# Side-chain swaps in a minibinder against a PadR family regulator

The target was a DNA-binding PadR family transcriptional regulator.

Target sequence: MSTSLTRNSFWILTALAQGRRHGYDIMREVASLSDGGVVLKATSLYAALERLAGEGLIVSDGEEIVDGRARRYYRLTDEGGDALDEEVRALEARAAIAKARMNALRRLKAGPARPARARGATA

Starting minibinder: MSEEEIQKMVDAAEKLAKGGVSAKEIFKGLSDDEKNLAMLLSMMFDSSEDDLVDGLKLMLKSLSEEDARRLAKAYVERAKENQ

Here is the predicted structure of the unmutated complex.
Amino acid sequence: MSTSLTRNSFWILTALAQGRRHGYDIMREVASLSDGGVVLKATSLYAALERLAGEGLIVSDGEEIVDGRARRYYRLTDEGGDALDEEVRALEARAAIAKARMNALRRLKAGPARPARARGATA
Amino acid sequence: MSEEEIQKMVDAAEKLAKGGVSAKEIFKGLSDDEKNLAMLLSMMFDSSEDDLVDGLKLMLKSLSEEDARRLAKAYVERAKENQ
């Protein structure tokens, strides 16, 4: 297990997989993609973007200036894409393990398979 | 929300959006909610009042629509002063 993304990082990288986005756009997309399960505070988003950039998973990708106000865009790096892909594979593997255990649990609660036997006469 | 709180957040948002002053310095004396709202506004400097209201309410569910609109209007008005 070489790396694991936090829940917030997973959704941020996912939001950037279709193209560069600026901060508010990332926040909205994360909320939308997670169906409201992850709504980042603006300060938490900024801290996460700094951390992800420091890890080389995203980079700044341009700046827009309007009336002296700056808007920074971020994009996924190749390393970020690899990290996201690796996390997807890990999630799928964990889900498969859990499903197998739940299937076994269902078989135990249902009991062993019973041999076929004659049913009562139908009317 | 007091008018003082509104102007404090608008001032912070403008400083964040224009740069030149560190976020740490800008955030001095702001509550966590005020920091979040100011930072959100700074990301939305060219947005409509309605879009600002939507973003503010997404960021802080407890914020009333009236307060969100008051804050959004104040921010839009500040942008007009800088044109």

All structures and binding effects here were computed rather than measured, so read them as predictions.

## Helix 2 and the loop after helix 3

The first mutant carried A23I in binder helix 2, where alanine had no consistent contact with the target. Predicted affinity increased. I23 packed against target Y46, and although binder N36 lost its hydrogen bonds to target T43, the added hydrophobic contact probably outweighed that. A23I became part of the parent sequence, the best design so far and the basis for each comparison.

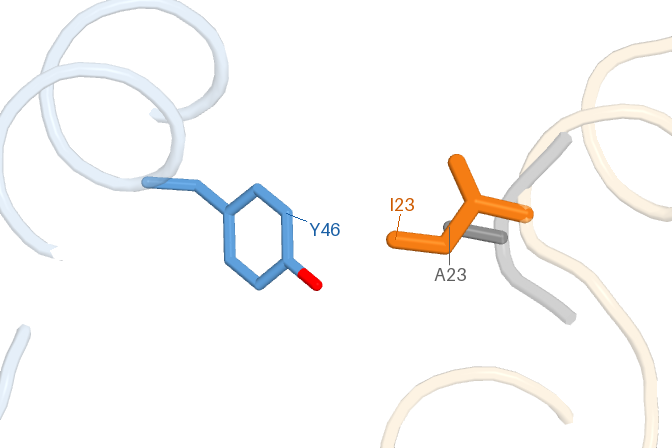
A23I beside target Y46, with the old side chain in gray, the new one in orange and the target residue in blue. Each close-up shows one of several predicted models, with close polar atoms joined by dashes; the text goes by what most predictions agree on, which may be fewer bonds.

D46A was paired with R78H. The binder's loop residue D46 had formed a salt bridge with target R71, while R78 in helix 5 had no regular partner. This mutant ranked worse. A46 only grazed R71 and H78 made no lasting contact, so the missing charge pair was the likelier cause, though neither swap was tested alone.

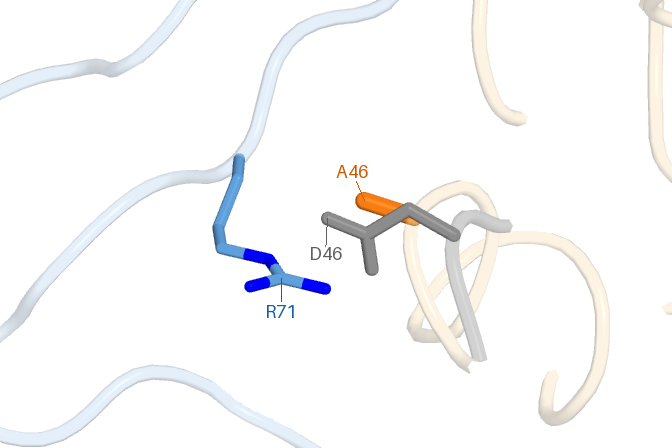
D46A next to target R71.

I23V shortened the side chain resting on target Y46, and the accompanying R78A trimmed the unengaged arginine. Predicted affinity decreased. V23 still reached Y46, A78 brushed target R69, and binder M39 lost its packing against target T43. Valine may have covered the tyrosine less fully, but either swap could have contributed.

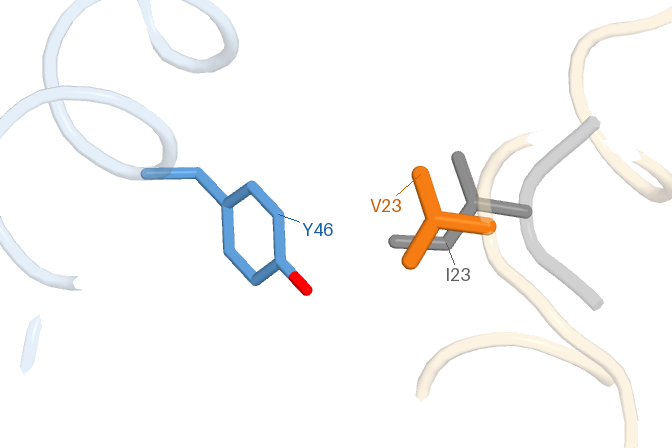
I23V alongside target Y46.

L40F and F45K changed two hydrophobic contacts together. Binder L40 in helix 3 had lain against target Y24 and M27, and F45 in the following loop against the target's strand residues V66, R69, A70 and R71. The pair was predicted to be severely damaging, and no reliable bound arrangement emerged. Crowding at position 40 was one plausible cause, and a lysine placed near two target arginines was another.

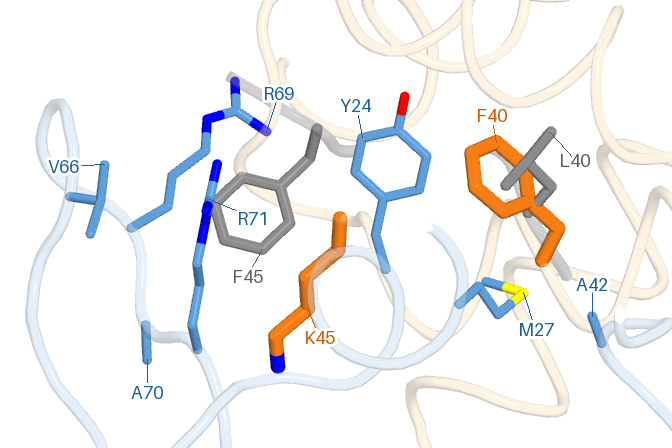
L40F and F45K with target Y24, M27, A42, V66, R69, A70 and R71.

## The target's helical face and neighboring strands

L40I made a subtler change to the binder leucine touching target Y24 and M27. It ranked worse than the parent sequence. I40 kept both partners, but packing was lost between binder M43 and target A42, and between binder M59 and target L40. Isoleucine branches closer to the backbone, which may have shifted the neighboring methionines.

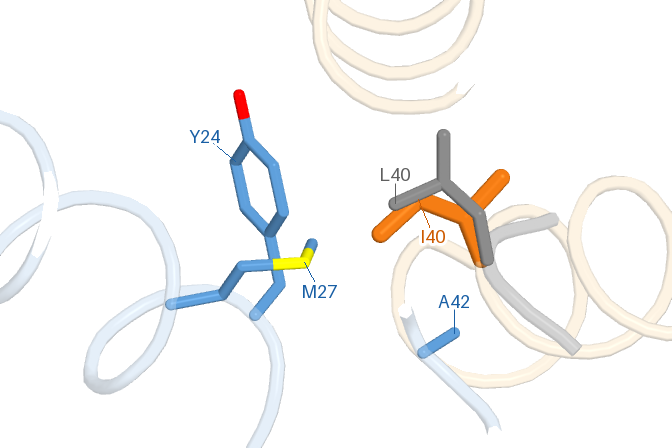
L40I among target Y24, M27 and A42.

G55A and L58Y both fell in binder helix 4, where G55 had skimmed target Y24 and L58 had leaned on target V39. Predicted affinity decreased sharply. A55 and Y58 kept those same contacts, leaving the drop without a clear structural explanation.

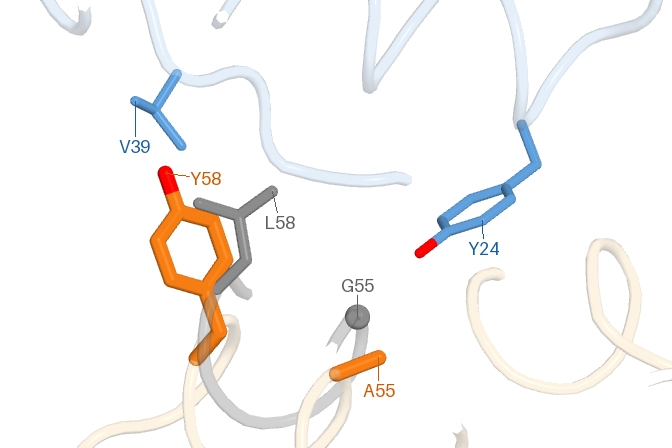
G55A and L58Y with target Y24 and V39.

F45G removed the binder ring that spanned target V66, R69, A70 and R71. The swap was predicted to be damaging. Glycine hardly reached R69 and A70, binder A17 and K18 stopped packing against R69, and A17 lost its backbone hydrogen bond to A70. The phenylalanine therefore seemed to help hold the target's strands against helix 1 as well.

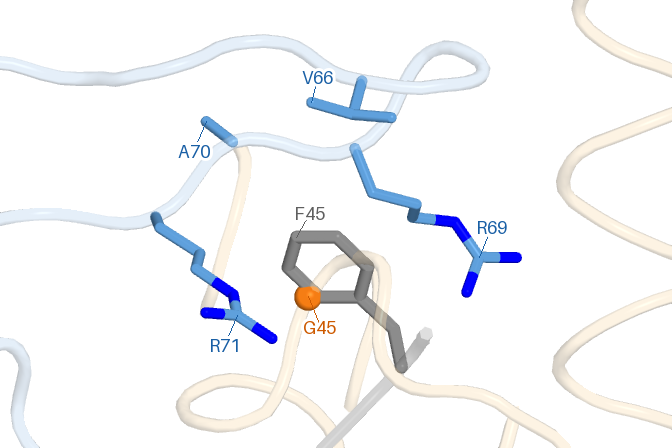
F45G facing target V66, R69, A70 and R71.

A17V came with I23P. In binder helix 1, A17 had packed against target R69 and shared a backbone hydrogen bond with target A70, while I23 had contacted target Y46. The mutant ranked worse. Both new side chains kept their packing partners, but the hydrogen bond disappeared, as did binder K18's packing on R69. Valine may have held the backbones apart, and proline may have disturbed helix 2.

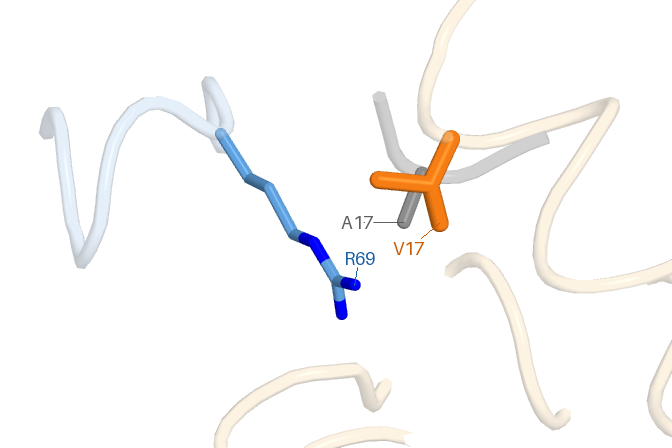
A17V against target R69.

N36F replaced a helix 3 asparagine that touched target K41 and hydrogen-bonded to the backbone of target A42. A large decrease in predicted affinity followed, and the binder could not be placed with confidence. A phenyl ring cannot make that hydrogen bond and was probably too bulky so near the target's main chain.

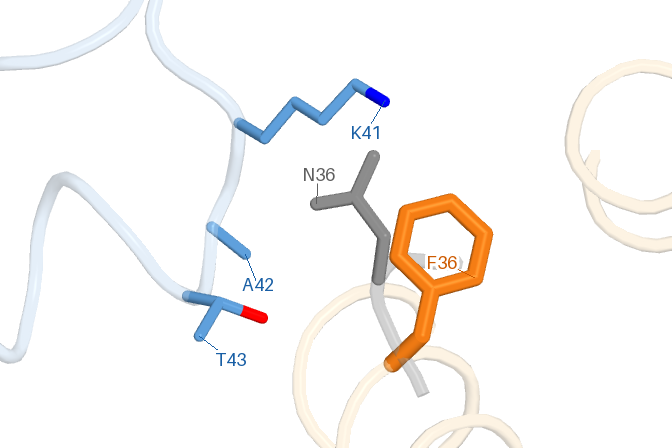
N36F near target K41, A42 and T43.

G55A was also combined with L60D. The glycine had made only glancing contact with target Y24, and the loop residue L60 had no stable partner. Predicted affinity was essentially unchanged, and the parent sequence was kept. A55 now packed against Y24, while D60 stayed unengaged. This pointed to L58Y as the likelier problem in the earlier helix 4 pair, unless L60D was masking a cost of the alanine.

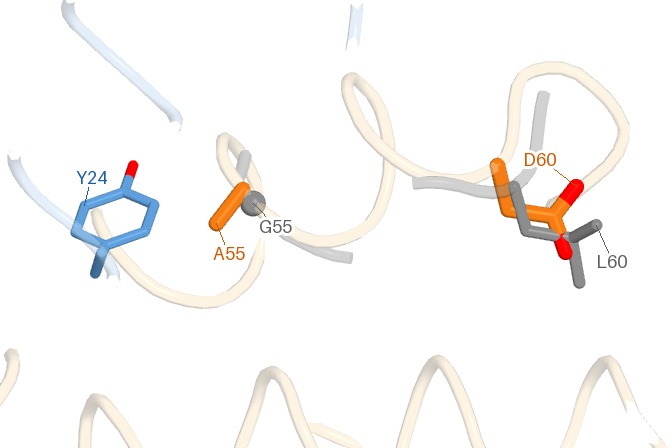
G55A and L60D, shown with target Y24.

M43H altered a helix 3 methionine that nestled against target G23, A42 and L45. It ranked far worse and gave no trustworthy model of the complex. A flexible, nonpolar chain can follow the surface around small residues such as glycine and alanine, which a rigid, polar imidazole probably could not.

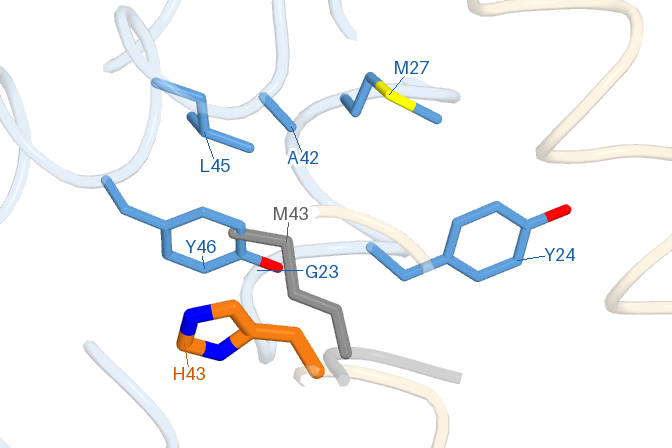
M43H surrounded by target G23, Y24, M27, A42, L45 and Y46.

## Around target R69 and K41

A17E put an acid where the binder's alanine had touched target R69 and bonded to the backbone of target A70. This was predicted to be highly damaging. E17 did form a salt bridge with R69, but binder E14 lost its own bridge to that arginine, K18 lost its packing there, and the backbone bond vanished. As with valine, the larger side chain apparently prevented the main chains from approaching closely.

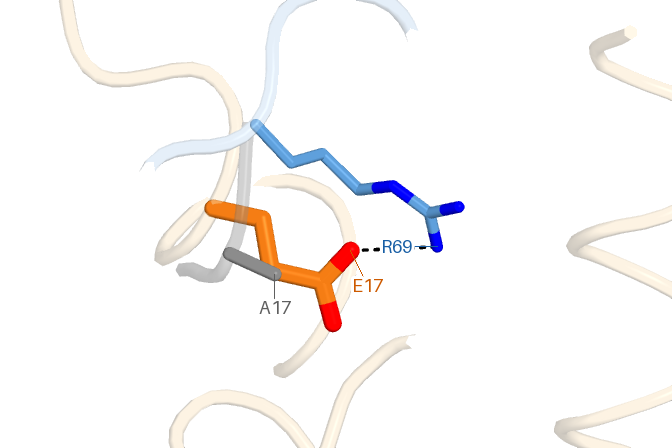
A17E beside target R69.

N36S and F45P changed the binder asparagine next to target K41 and A42, along with the ring lying across target V66 and R69 through R71. Predicted affinity decreased steeply, and the binding geometry was too uncertain to read contacts from. Losing the ring had already been costly in F45G, and the shorter serine or proline's constrained backbone may have added to the cost.

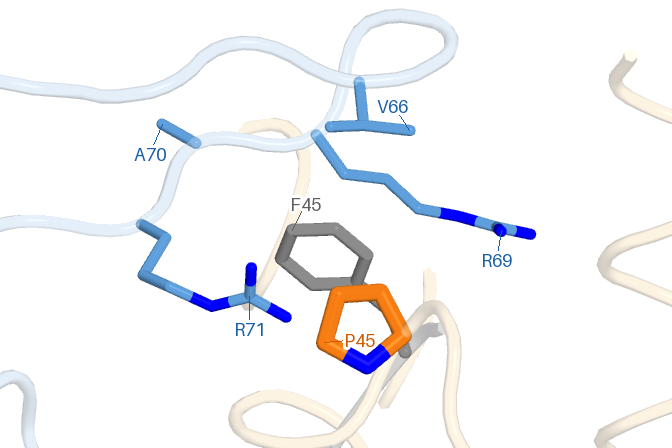
F45P overlaid on the parent sequence's pose, with target V66, R69, A70 and R71.

R78Y, on its own, replaced the helix 5 arginine that had no persistent target contact. The mutant ranked better. Y78 had no such contact either, but the backbones of binder A79 and N82 gained hydrogen bonds to target R69. The benefit was probably indirect, perhaps through the way helix 5 settled beside the target. R78Y joined the parent sequence.

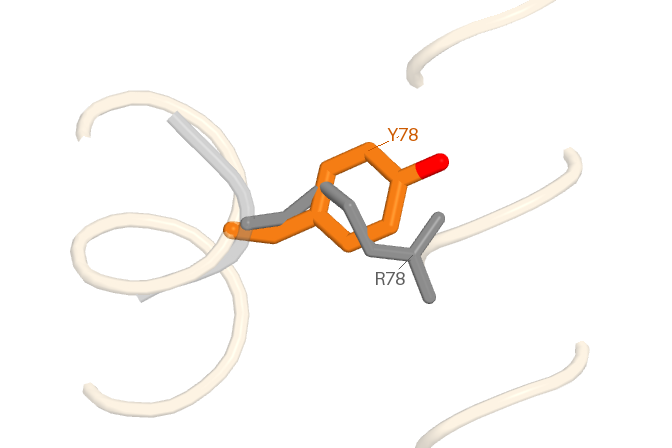
R78Y, with no target residue near enough to be drawn.

K35L and A79E were made together. K35 in binder helix 3 had lightly touched target T43, and A79 had bonded to target R69 through its backbone. The pair was predicted to be tolerated, with no real gain, and was not carried forward. L35 packed against T43, E79 added packing on R69, and the backbone of binder F45 bonded to target R71. Those gains may have been cancelled as binder I23 and F27 came away from target Y46 and T43, and D46 lost its salt bridge.

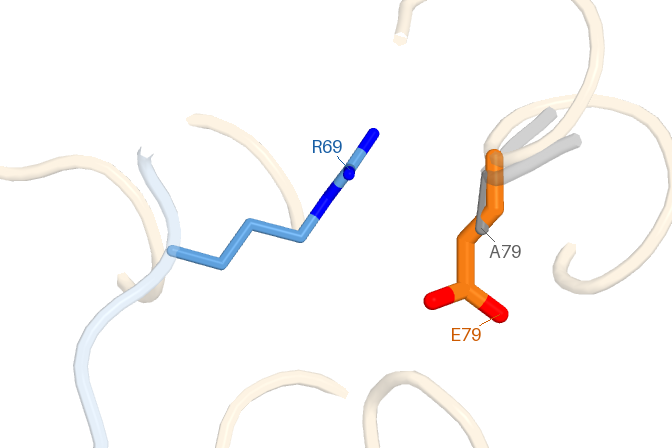
A79E next to target R69.

L60E and A79R changed the binder's unengaged loop leucine and the alanine whose backbone bonded to target R69. Together they were predicted to be advantageous. E60 formed a salt bridge with target K41 and R79 kept the backbone bond, although binder Q83 stopped packing against target D67. Glutamate's extra methylene may have supplied reach that D60 had lacked, but the gain could not be assigned to one swap. Both entered the parent sequence.

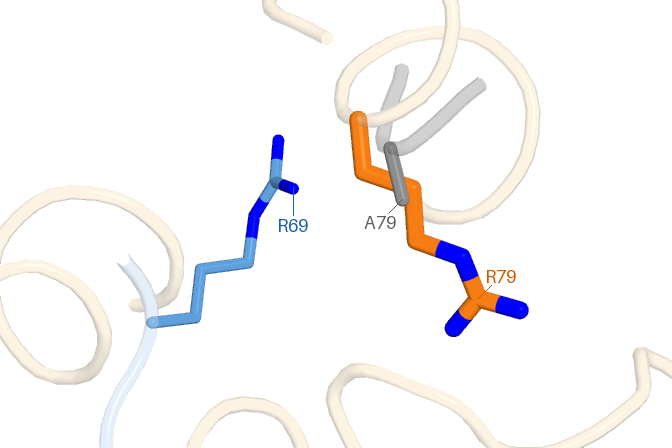
A79R alongside target R69.

## Around target Y24 and M27

M44V shortened a helix 3 methionine that rested on target Y24. Predicted affinity decreased markedly. V44 still touched the tyrosine, but neighboring binder M43 no longer did. Valine is beta-branched and less suited to a helix, so it may have distorted the surface that the two methionines presented.

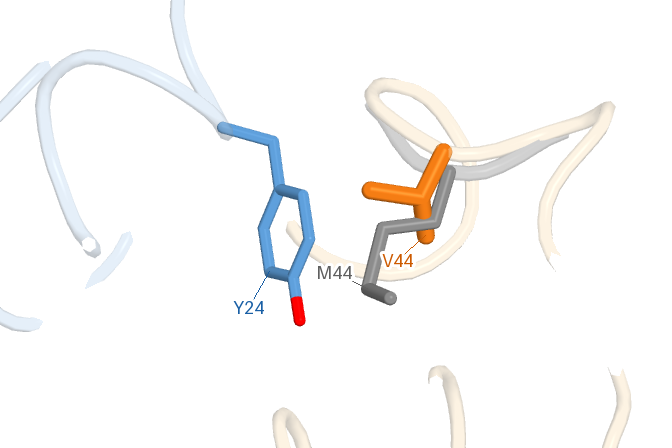
M44V against target Y24.

K35L was paired with M59I. The lysine had just brushed target T43, whereas M59 in binder helix 4 had stretched across target M27, K41 and A42. This combination ranked worse. L35 again packed against T43 and binder I23 again lost target Y46, while I59 retained only M27. Since K35L had been tolerated in another pairing, isoleucine's shorter reach was the more likely cause.

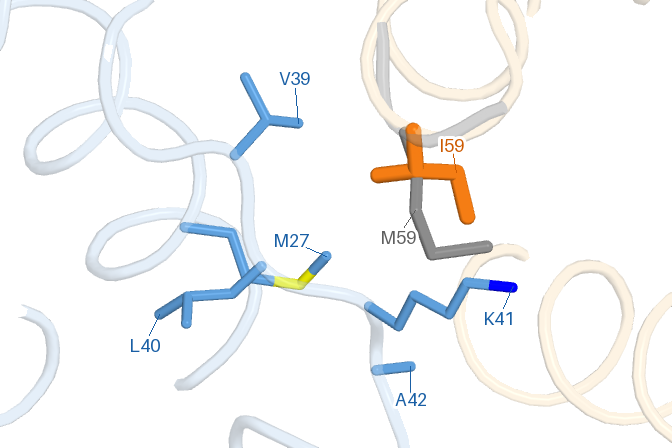
M59I with target M27, V39, L40, K41 and A42.

M44V was combined with D51M in helix 4. Binder M44 had packed against target Y24, which D51 had only grazed. The mutant ranked far worse. V44 stayed on Y24, and M51 found no consistent partner. M44V had been very costly alone, so it could have accounted for the result.

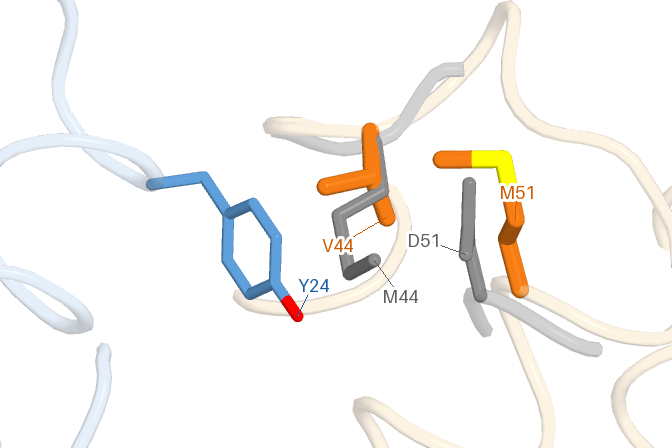
M44V and D51M, shown with target Y24.

## What the target wants across the interface

The best design carried A23I, L60E, R78Y and A79R. It ranked far better than the start, and its interface was modeled with confidence.

Final sequence: MSEEEIQKMVDAAEKLAKGGVSIKEIFKGLSDDEKNLAMLLSMMFDSSEDDLVDGLKLMEKSLSEEDARRLAKAYVEYRKENQ

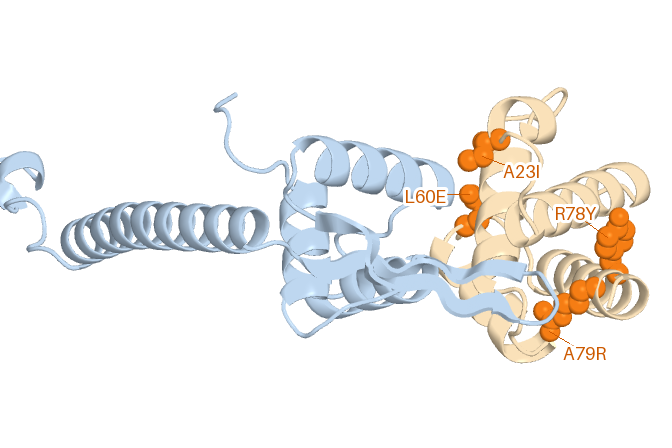
The final complex, with the target in pale blue, the binder in pale orange and side chains that differ from the start as orange spheres.

The predictions favored a nonpolar center of binder M39, L40, M43, M44 and M59, spread over target G23, Y24, M27, A42 and their neighbors. Leucine and flexible methionines suited this surface, while mutants with beta-branched residues at 40, 44 or 59, or histidine at 43, ranked worse. Around that center, they favored isoleucine at binder position 23 against target Y46, leucine at 58 against target V39, and a hydrogen-bonding asparagine at 36.

At the target's strands, the preferred binder had an aromatic F45 and a small A17, which left room for the backbone bond to target A70. Its acidic E14, D46 and E60 paired with target R69, R71 and K41, respectively, although E60 was only tested together with R79. Tyrosine at 78 appeared to help indirectly.

The predictions argued against enlarging binder position 17, removing the ring at 45 or putting a bulky aromatic at 36 and probably 58. They also disfavored adding a salt bridge at the expense of existing packing and backbone hydrogen bonds.